# Designing a minibinder for a family 1 glycoside hydrolase

The target is a glycoside hydrolase family 1 protein from Bacillota.

Target sequence: MEFRKNKAFPTDFLWGASTSSFQVEGAWQEDGKGLSVIDVMKKNPKITDFTVAVDHYHRMKEDVALMAELGLIVYRFSIAWTRIFPSGRGDINQKGVDFYNDLIDELCKYGIEPLVTIYHFDYPQSLVEEYGGWMSRKSVEVYRAYAEFLFQTYGDRVKYWLTI

Starting binder: MRIRFEELSEEQQRQLRRRGRRFARRLLRILRRRGVHYITRVEWVPHVFYTPDGRLIIEIDLYFYDADGFLVLYKSIILVNFDPQ

All structures and outcomes here are computed predictions, not laboratory measurements.

## The binder's strands and first helix

Q: The starting binder has no reliable placement on the target, hence no known contacts. Would K75->L and V80->I, in its third strand, be expected to raise or lower binding?

A: Neither, most likely. The extra hydrophobic surface leaves the placement unresolved, and the starting design remains the incumbent.

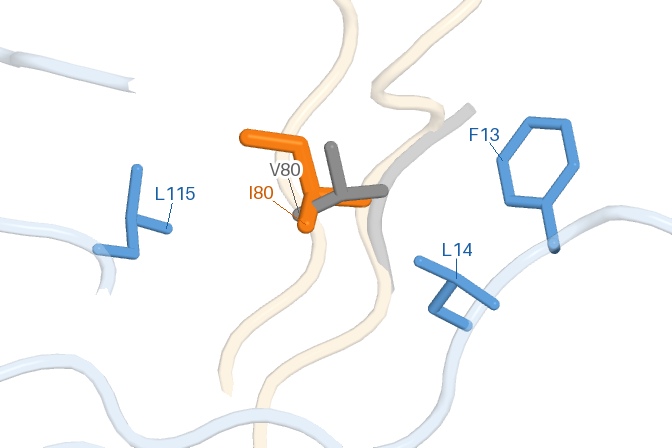
V80->I near target F13, L14 and L115, with the old side chain gray, the new one orange and target residues blue. Here and below, any dashes link polar atoms that lie close in one sampled model; the text counts only contacts that most of the models share.

Q: Are S76->R and I78->L, in the same unplaced strand, predicted to favour binding or disfavour it?

A: Neither, it seems. This variant also fails to settle on the target.

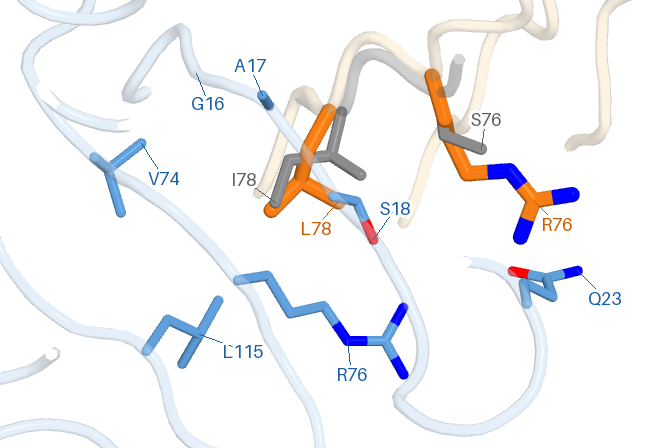
I78->L and S76->R near target G16, A17, S18 and R76.

Q: How would you categorise L27->M, in the first helix, plus V80->I, both without established contacts?

A: Affinity-neutral, as modelled. These conservative swaps leave the docking uncertain.

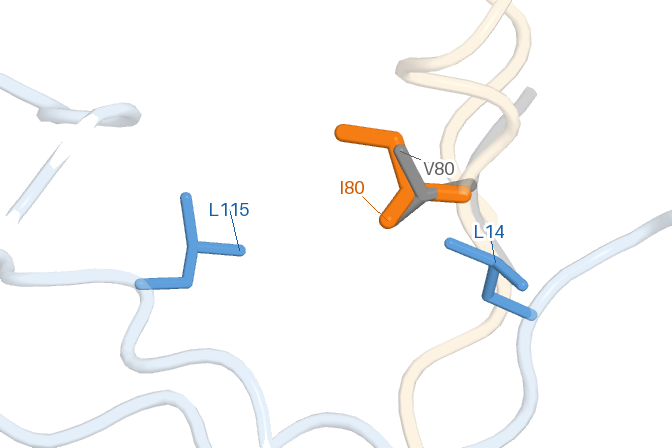
V80->I near target L14 and L115.

Q: Are Q12->W in the first helix and L56->R in the second strand, neither yet placed against the target, predicted to raise or lower binding?

A: Lower it, the prediction says. With no dependable complex before or after, contacts cannot explain why.

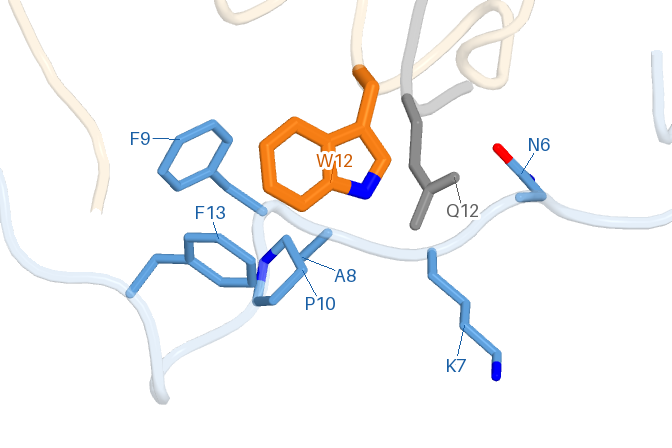
Q12->W near target A8, F9 and F13.

Q: Are Y74->L and I78->F, at third-strand positions with no known partners, expected to favour binding?

A: Predicted binding is about the same, so the incumbent stays. A defined complex does appear, though. Binder L74 meets target Q23, while binder F78 forms a backbone hydrogen bond with target G16 and lies against G16, A17, S18, V74, R76 and L115.

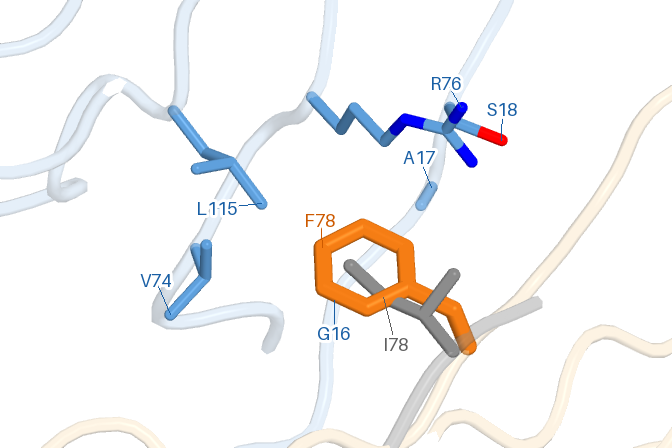
I78->F near target G16, A17, S18, V74, R76 and L115.

## The C-terminal loop and the sheet

Q: In the still unplaced starting binder, are the loop mutations F82->L and D83->N predicted to be affinity-enhancing, affinity-reducing or neutral?

A: Strongly affinity-enhancing in the prediction, and both are carried forward. Binder L82 nestles among target L14, V74, E113, L115 and Y160, while binder N83 grazes target D12. Leucine may fit this largely hydrophobic patch better than phenylalanine, and asparagine removes a negative charge near an acidic residue. Their contributions cannot be separated.

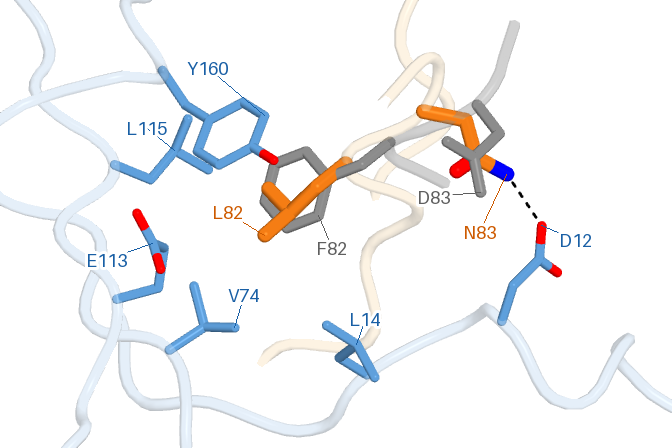
F82->L and D83->N near target D12, L14, V74, E113, L115 and Y160.

Q: Binder F49, in the first strand, brushes target R76; binder I57, in the second, brushes target R76 and L162. Would F49->Y with I57->T be expected to raise or lower binding?

A: Lower it sharply, as computed. Binder Y49 hydrogen-bonds to target R76, but binder T57 keeps only a faint touch there. Binder N81 loses its hydrogen bond to target D12, and binder L82 its contact with target E113. The smaller, polar threonine may unsettle the sheet, though neither mutation is tested alone.

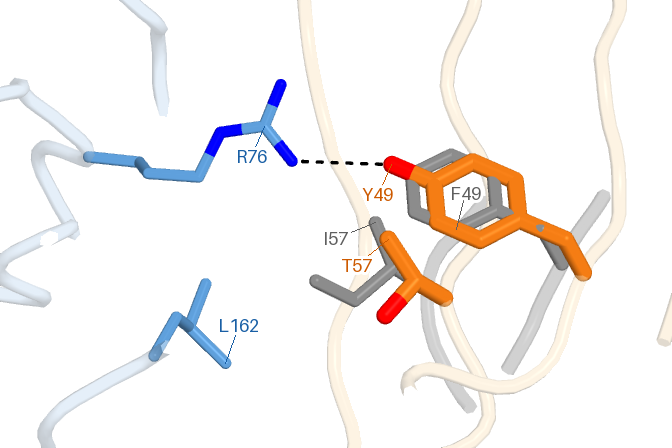
I57->T and F49->Y near target R76 and L162.

Q: Binder Q15, in the first helix, contacts target A8 and F9 and hydrogen-bonds to the latter's backbone. Binder I78 pairs its backbone with target G16 and covers G16, A17 and S18. Are Q15->Y and I78->Q predicted to favour binding or disfavour it?

A: They strongly disfavour it in the model, which no longer places the binder reliably. Tyrosine may be unable to reproduce the helix's hydrogen bond, and glutamine may be too polar for the strand site.

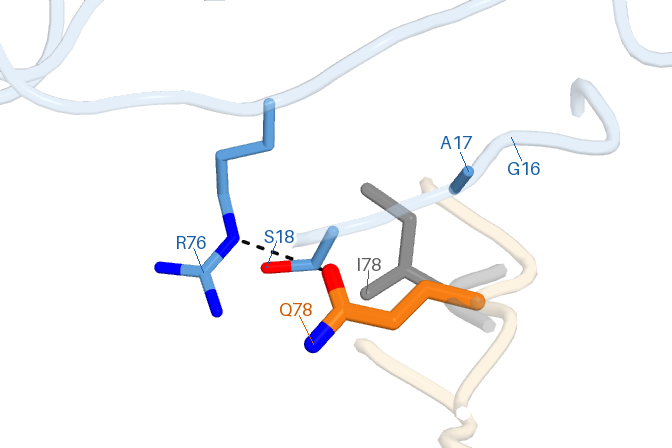
I78->Q near target G16, A17, S18 and R76.

## Loop contacts at target F3, D12 and F13

Q: Binder L8 rests on target F3, and binder N81 hydrogen-bonds to target D12 while touching F13. Where do these loop mutations fall: L8->A with N81->A?

A: Strongly affinity-reducing, by prediction. The complex becomes uncertain, plausibly because the alanines remove both a hydrophobic contact and a hydrogen bond.

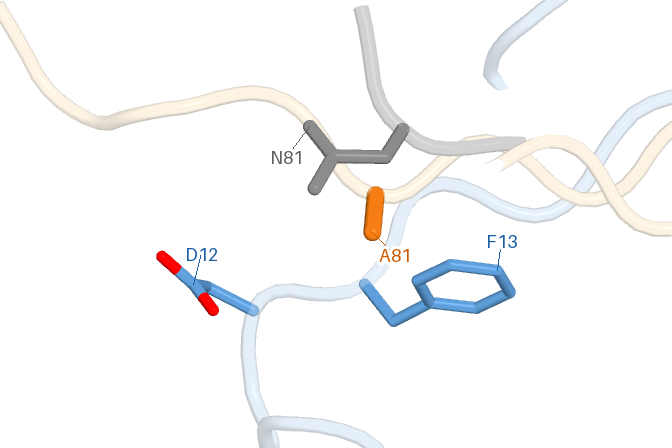
N81->A near target D12 and F13.

Q: Binder L16, in the first helix, leans on target F9 and W15, and binder N81 again bonds to target D12. Is L16->N with N81->D predicted to raise or lower binding?

A: A large drop is expected. The binder again has no dependable position. Asparagine is a poor partner for two aromatic rings, and aspartate would replace a hydrogen-bond donor with a charge that repels target D12. Either could be responsible.

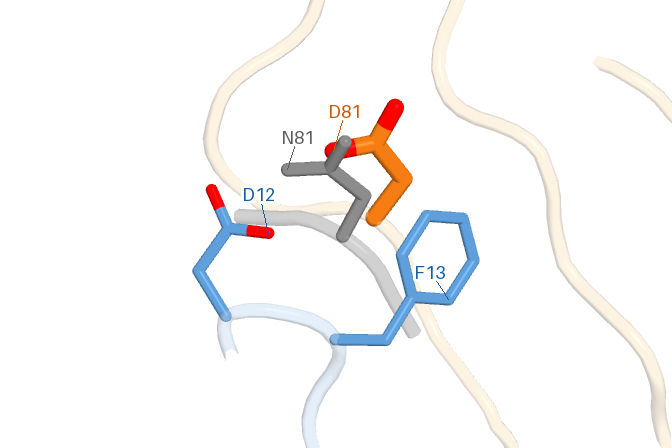
N81->D near target D12 and F13.

## Along target G16 to S18

Q: Binder S76 lies against target S18, paired backbone to backbone, and binder I78 pairs likewise with target G16. Are S76->R and I78->F expected to favour binding?

A: They heavily disfavour it in the prediction, and the docking becomes unreliable. Enlarging two side chains on the same face of the strand may crowd the pairing.

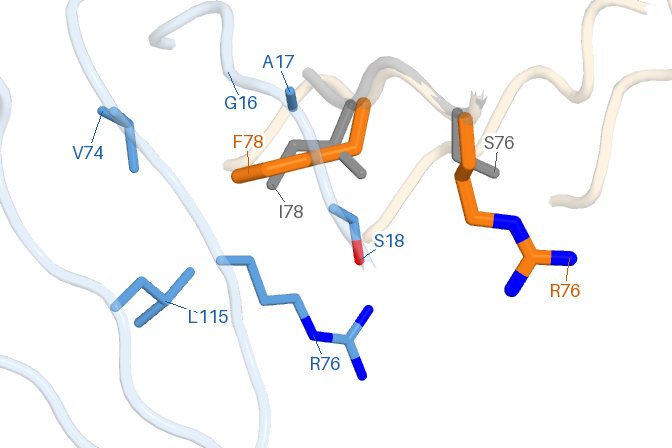
I78->F and S76->R near target G16, A17, S18 and R76.

Q: Binder R22, in the first helix, has no lasting target contact, while binder I78 covers target G16 to S18. How would you categorise R22->E with I78->F?

A: Affinity-reducing, as computed. Binder E22 remains uninvolved. Binder F78 keeps the backbone bond and additionally reaches target V74, R76 and L115. Binder E59 gains a salt bridge with target R76, but binder N81 loses its bond to target D12. The ring may shift the strand, or the charge reversal may matter indirectly.

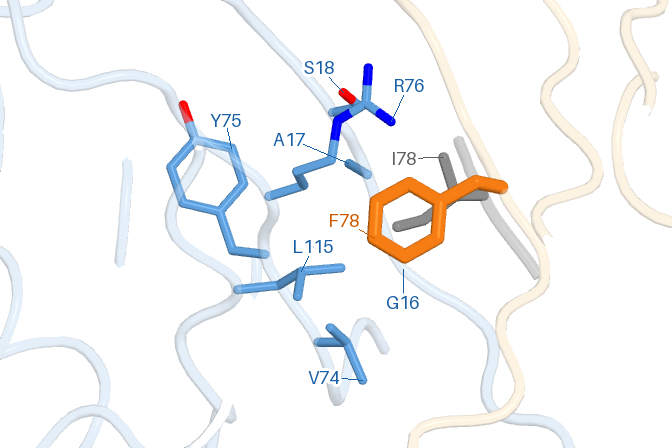
I78->F near target G16, A17, S18, V74, R76 and L115.

## The first helix and the loop before it

Q: Binder S9, in the loop, touches target K5 and hydrogen-bonds to the backbone of K7. Binder L16 sits against target F9 and W15. Would S9->W and L16->M be expected to raise or lower binding?

A: Lower it, as modelled. Binder W9 spreads over target F3, R4, K5 and K7 without the hydrogen bond, and binder M16 keeps leucine's partners. The bond from binder N81 to target D12 also disappears. Broader contact apparently fails to repay the lost polar interactions.

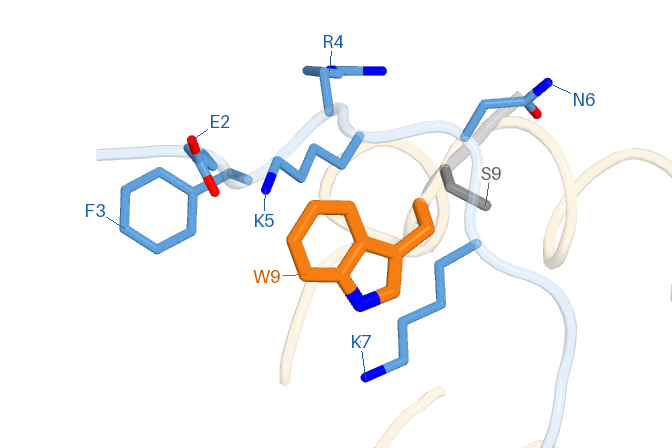
S9->W near target F3, R4, K5 and K7.

Q: Binder S9 has those same contacts, and binder F23, in the helix, presses against target L70 and L72. Are S9->Q and F23->I predicted to favour binding or disfavour it?

A: They favour it in the model, making this variant the incumbent. Binder Q9 retains contact with target K5, and binder I23 only skims target L70 and L72. Binder E59 gains the salt bridge with target R76, while binder I30 and I78 lose contact with target L70 and A17, respectively. The contacts do not clearly explain the gain; a smaller residue at 23 may let the helix settle differently.

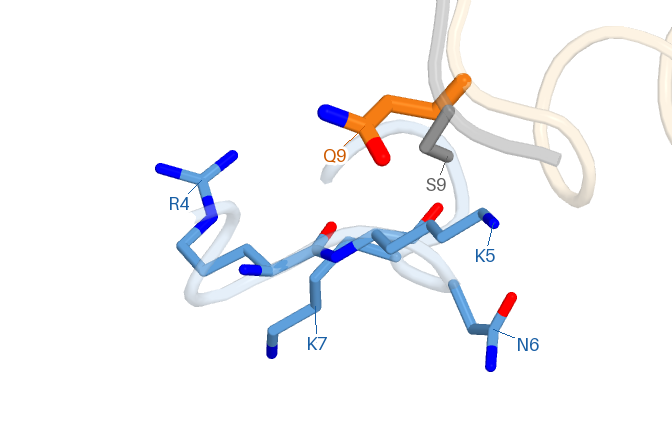
S9->Q near target K5, N6 and K7.

## Around target R76 and S18

Q: Binder Y38, in a loop, has no persistent target partner, and binder E59, in the second strand, forms that salt bridge. What category fits Y38->I with E59->Y?

A: Affinity-reducing, in the prediction. Binder I38 makes no steady contact either, while binder Y59 touches target S18 and R76 and hydrogen-bonds to the latter. Binder L31 and V36 pick up target F50, binder I60 gains target W15, and binder T51 loses target L162. A neutral hydrogen bond is probably a poor trade for the charge pair.

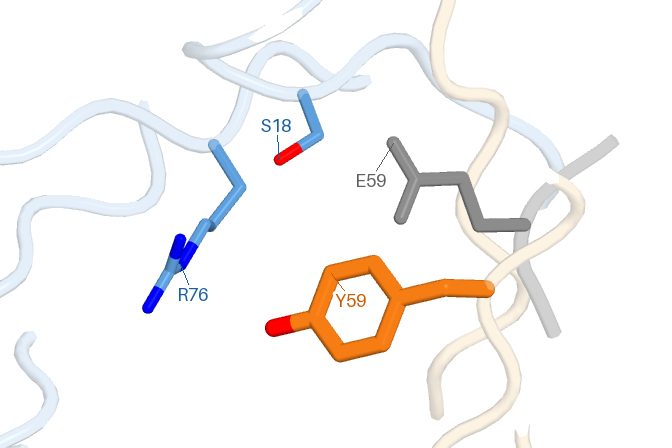
E59->Y near target S18 and R76.

Q: Binder F49 now just grazes target I164, and binder S76 still pairs with target S18. Would F49->Y and S76->R be expected to raise or lower binding?

A: Raise it, by prediction, and both are kept. Binder Y49 hydrogen-bonds to target R76, and binder R76 preserves the pairing with target S18. Binder I30, I60 and I78 gain contact with target L70, W15 and A17, respectively, while binder T51 loses target L162. The new hydroxyl may help, but both mutations also appeared in much poorer variants, so their value seems to depend on context.

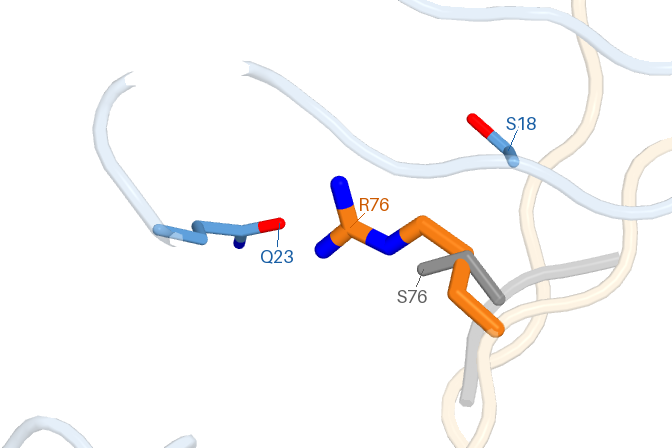
S76->R near target S18 and Q23.

## What this target wants

The best design carries S9->Q, F23->I, F49->Y, S76->R, F82->L and D83->N. It has a confidently modelled interface and far better predicted binding than the start.

Final binder: MRIRFEELQEEQQRQLRRRGRRIARRLLRILRRRGVHYITRVEWVPHVYYTPDGRLIIEIDLYFYDADGFLVLYKRIILVNLNPQ

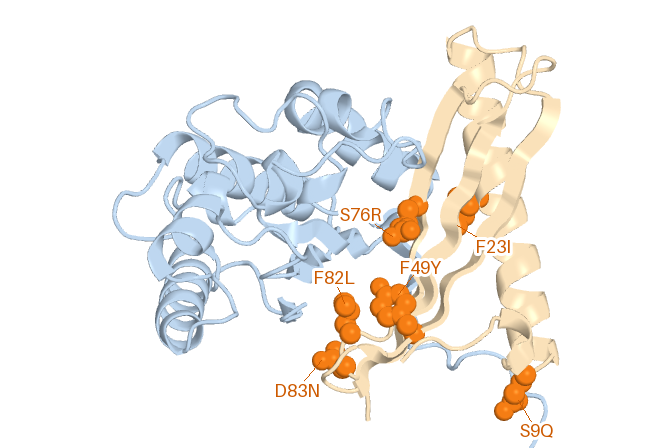
The final complex, with the target pale blue, the binder pale orange and side chains that differ from the start as orange spheres.

The predictions favour a binder strand whose positions 76, 78 and 80 pair with the backbone of target S18, G16 and L14, with isoleucine at 78. Beyond it, they favour leucine at binder 82 for the patch around target L115, and neutral amides at binder 81 and 83, which hydrogen-bond to target D12 and Y160.

In the final model, hydrophobic binder L16, I23 and L79 cover target W15, and binder L27 and I30 meet target L66. Polar binder Q9 and Q15 bond to the backbone of the target's N-terminal loop. Binder E59 and Y49 engage target R76, while binder R33 and R34 pair with target E69.

Judging from paired mutations, the predictions argue against shrinking or acidifying binder N81, putting polar residues at binder 16, 57 or 78, and trading hydrogen bonds or salt bridges for aromatic bulk.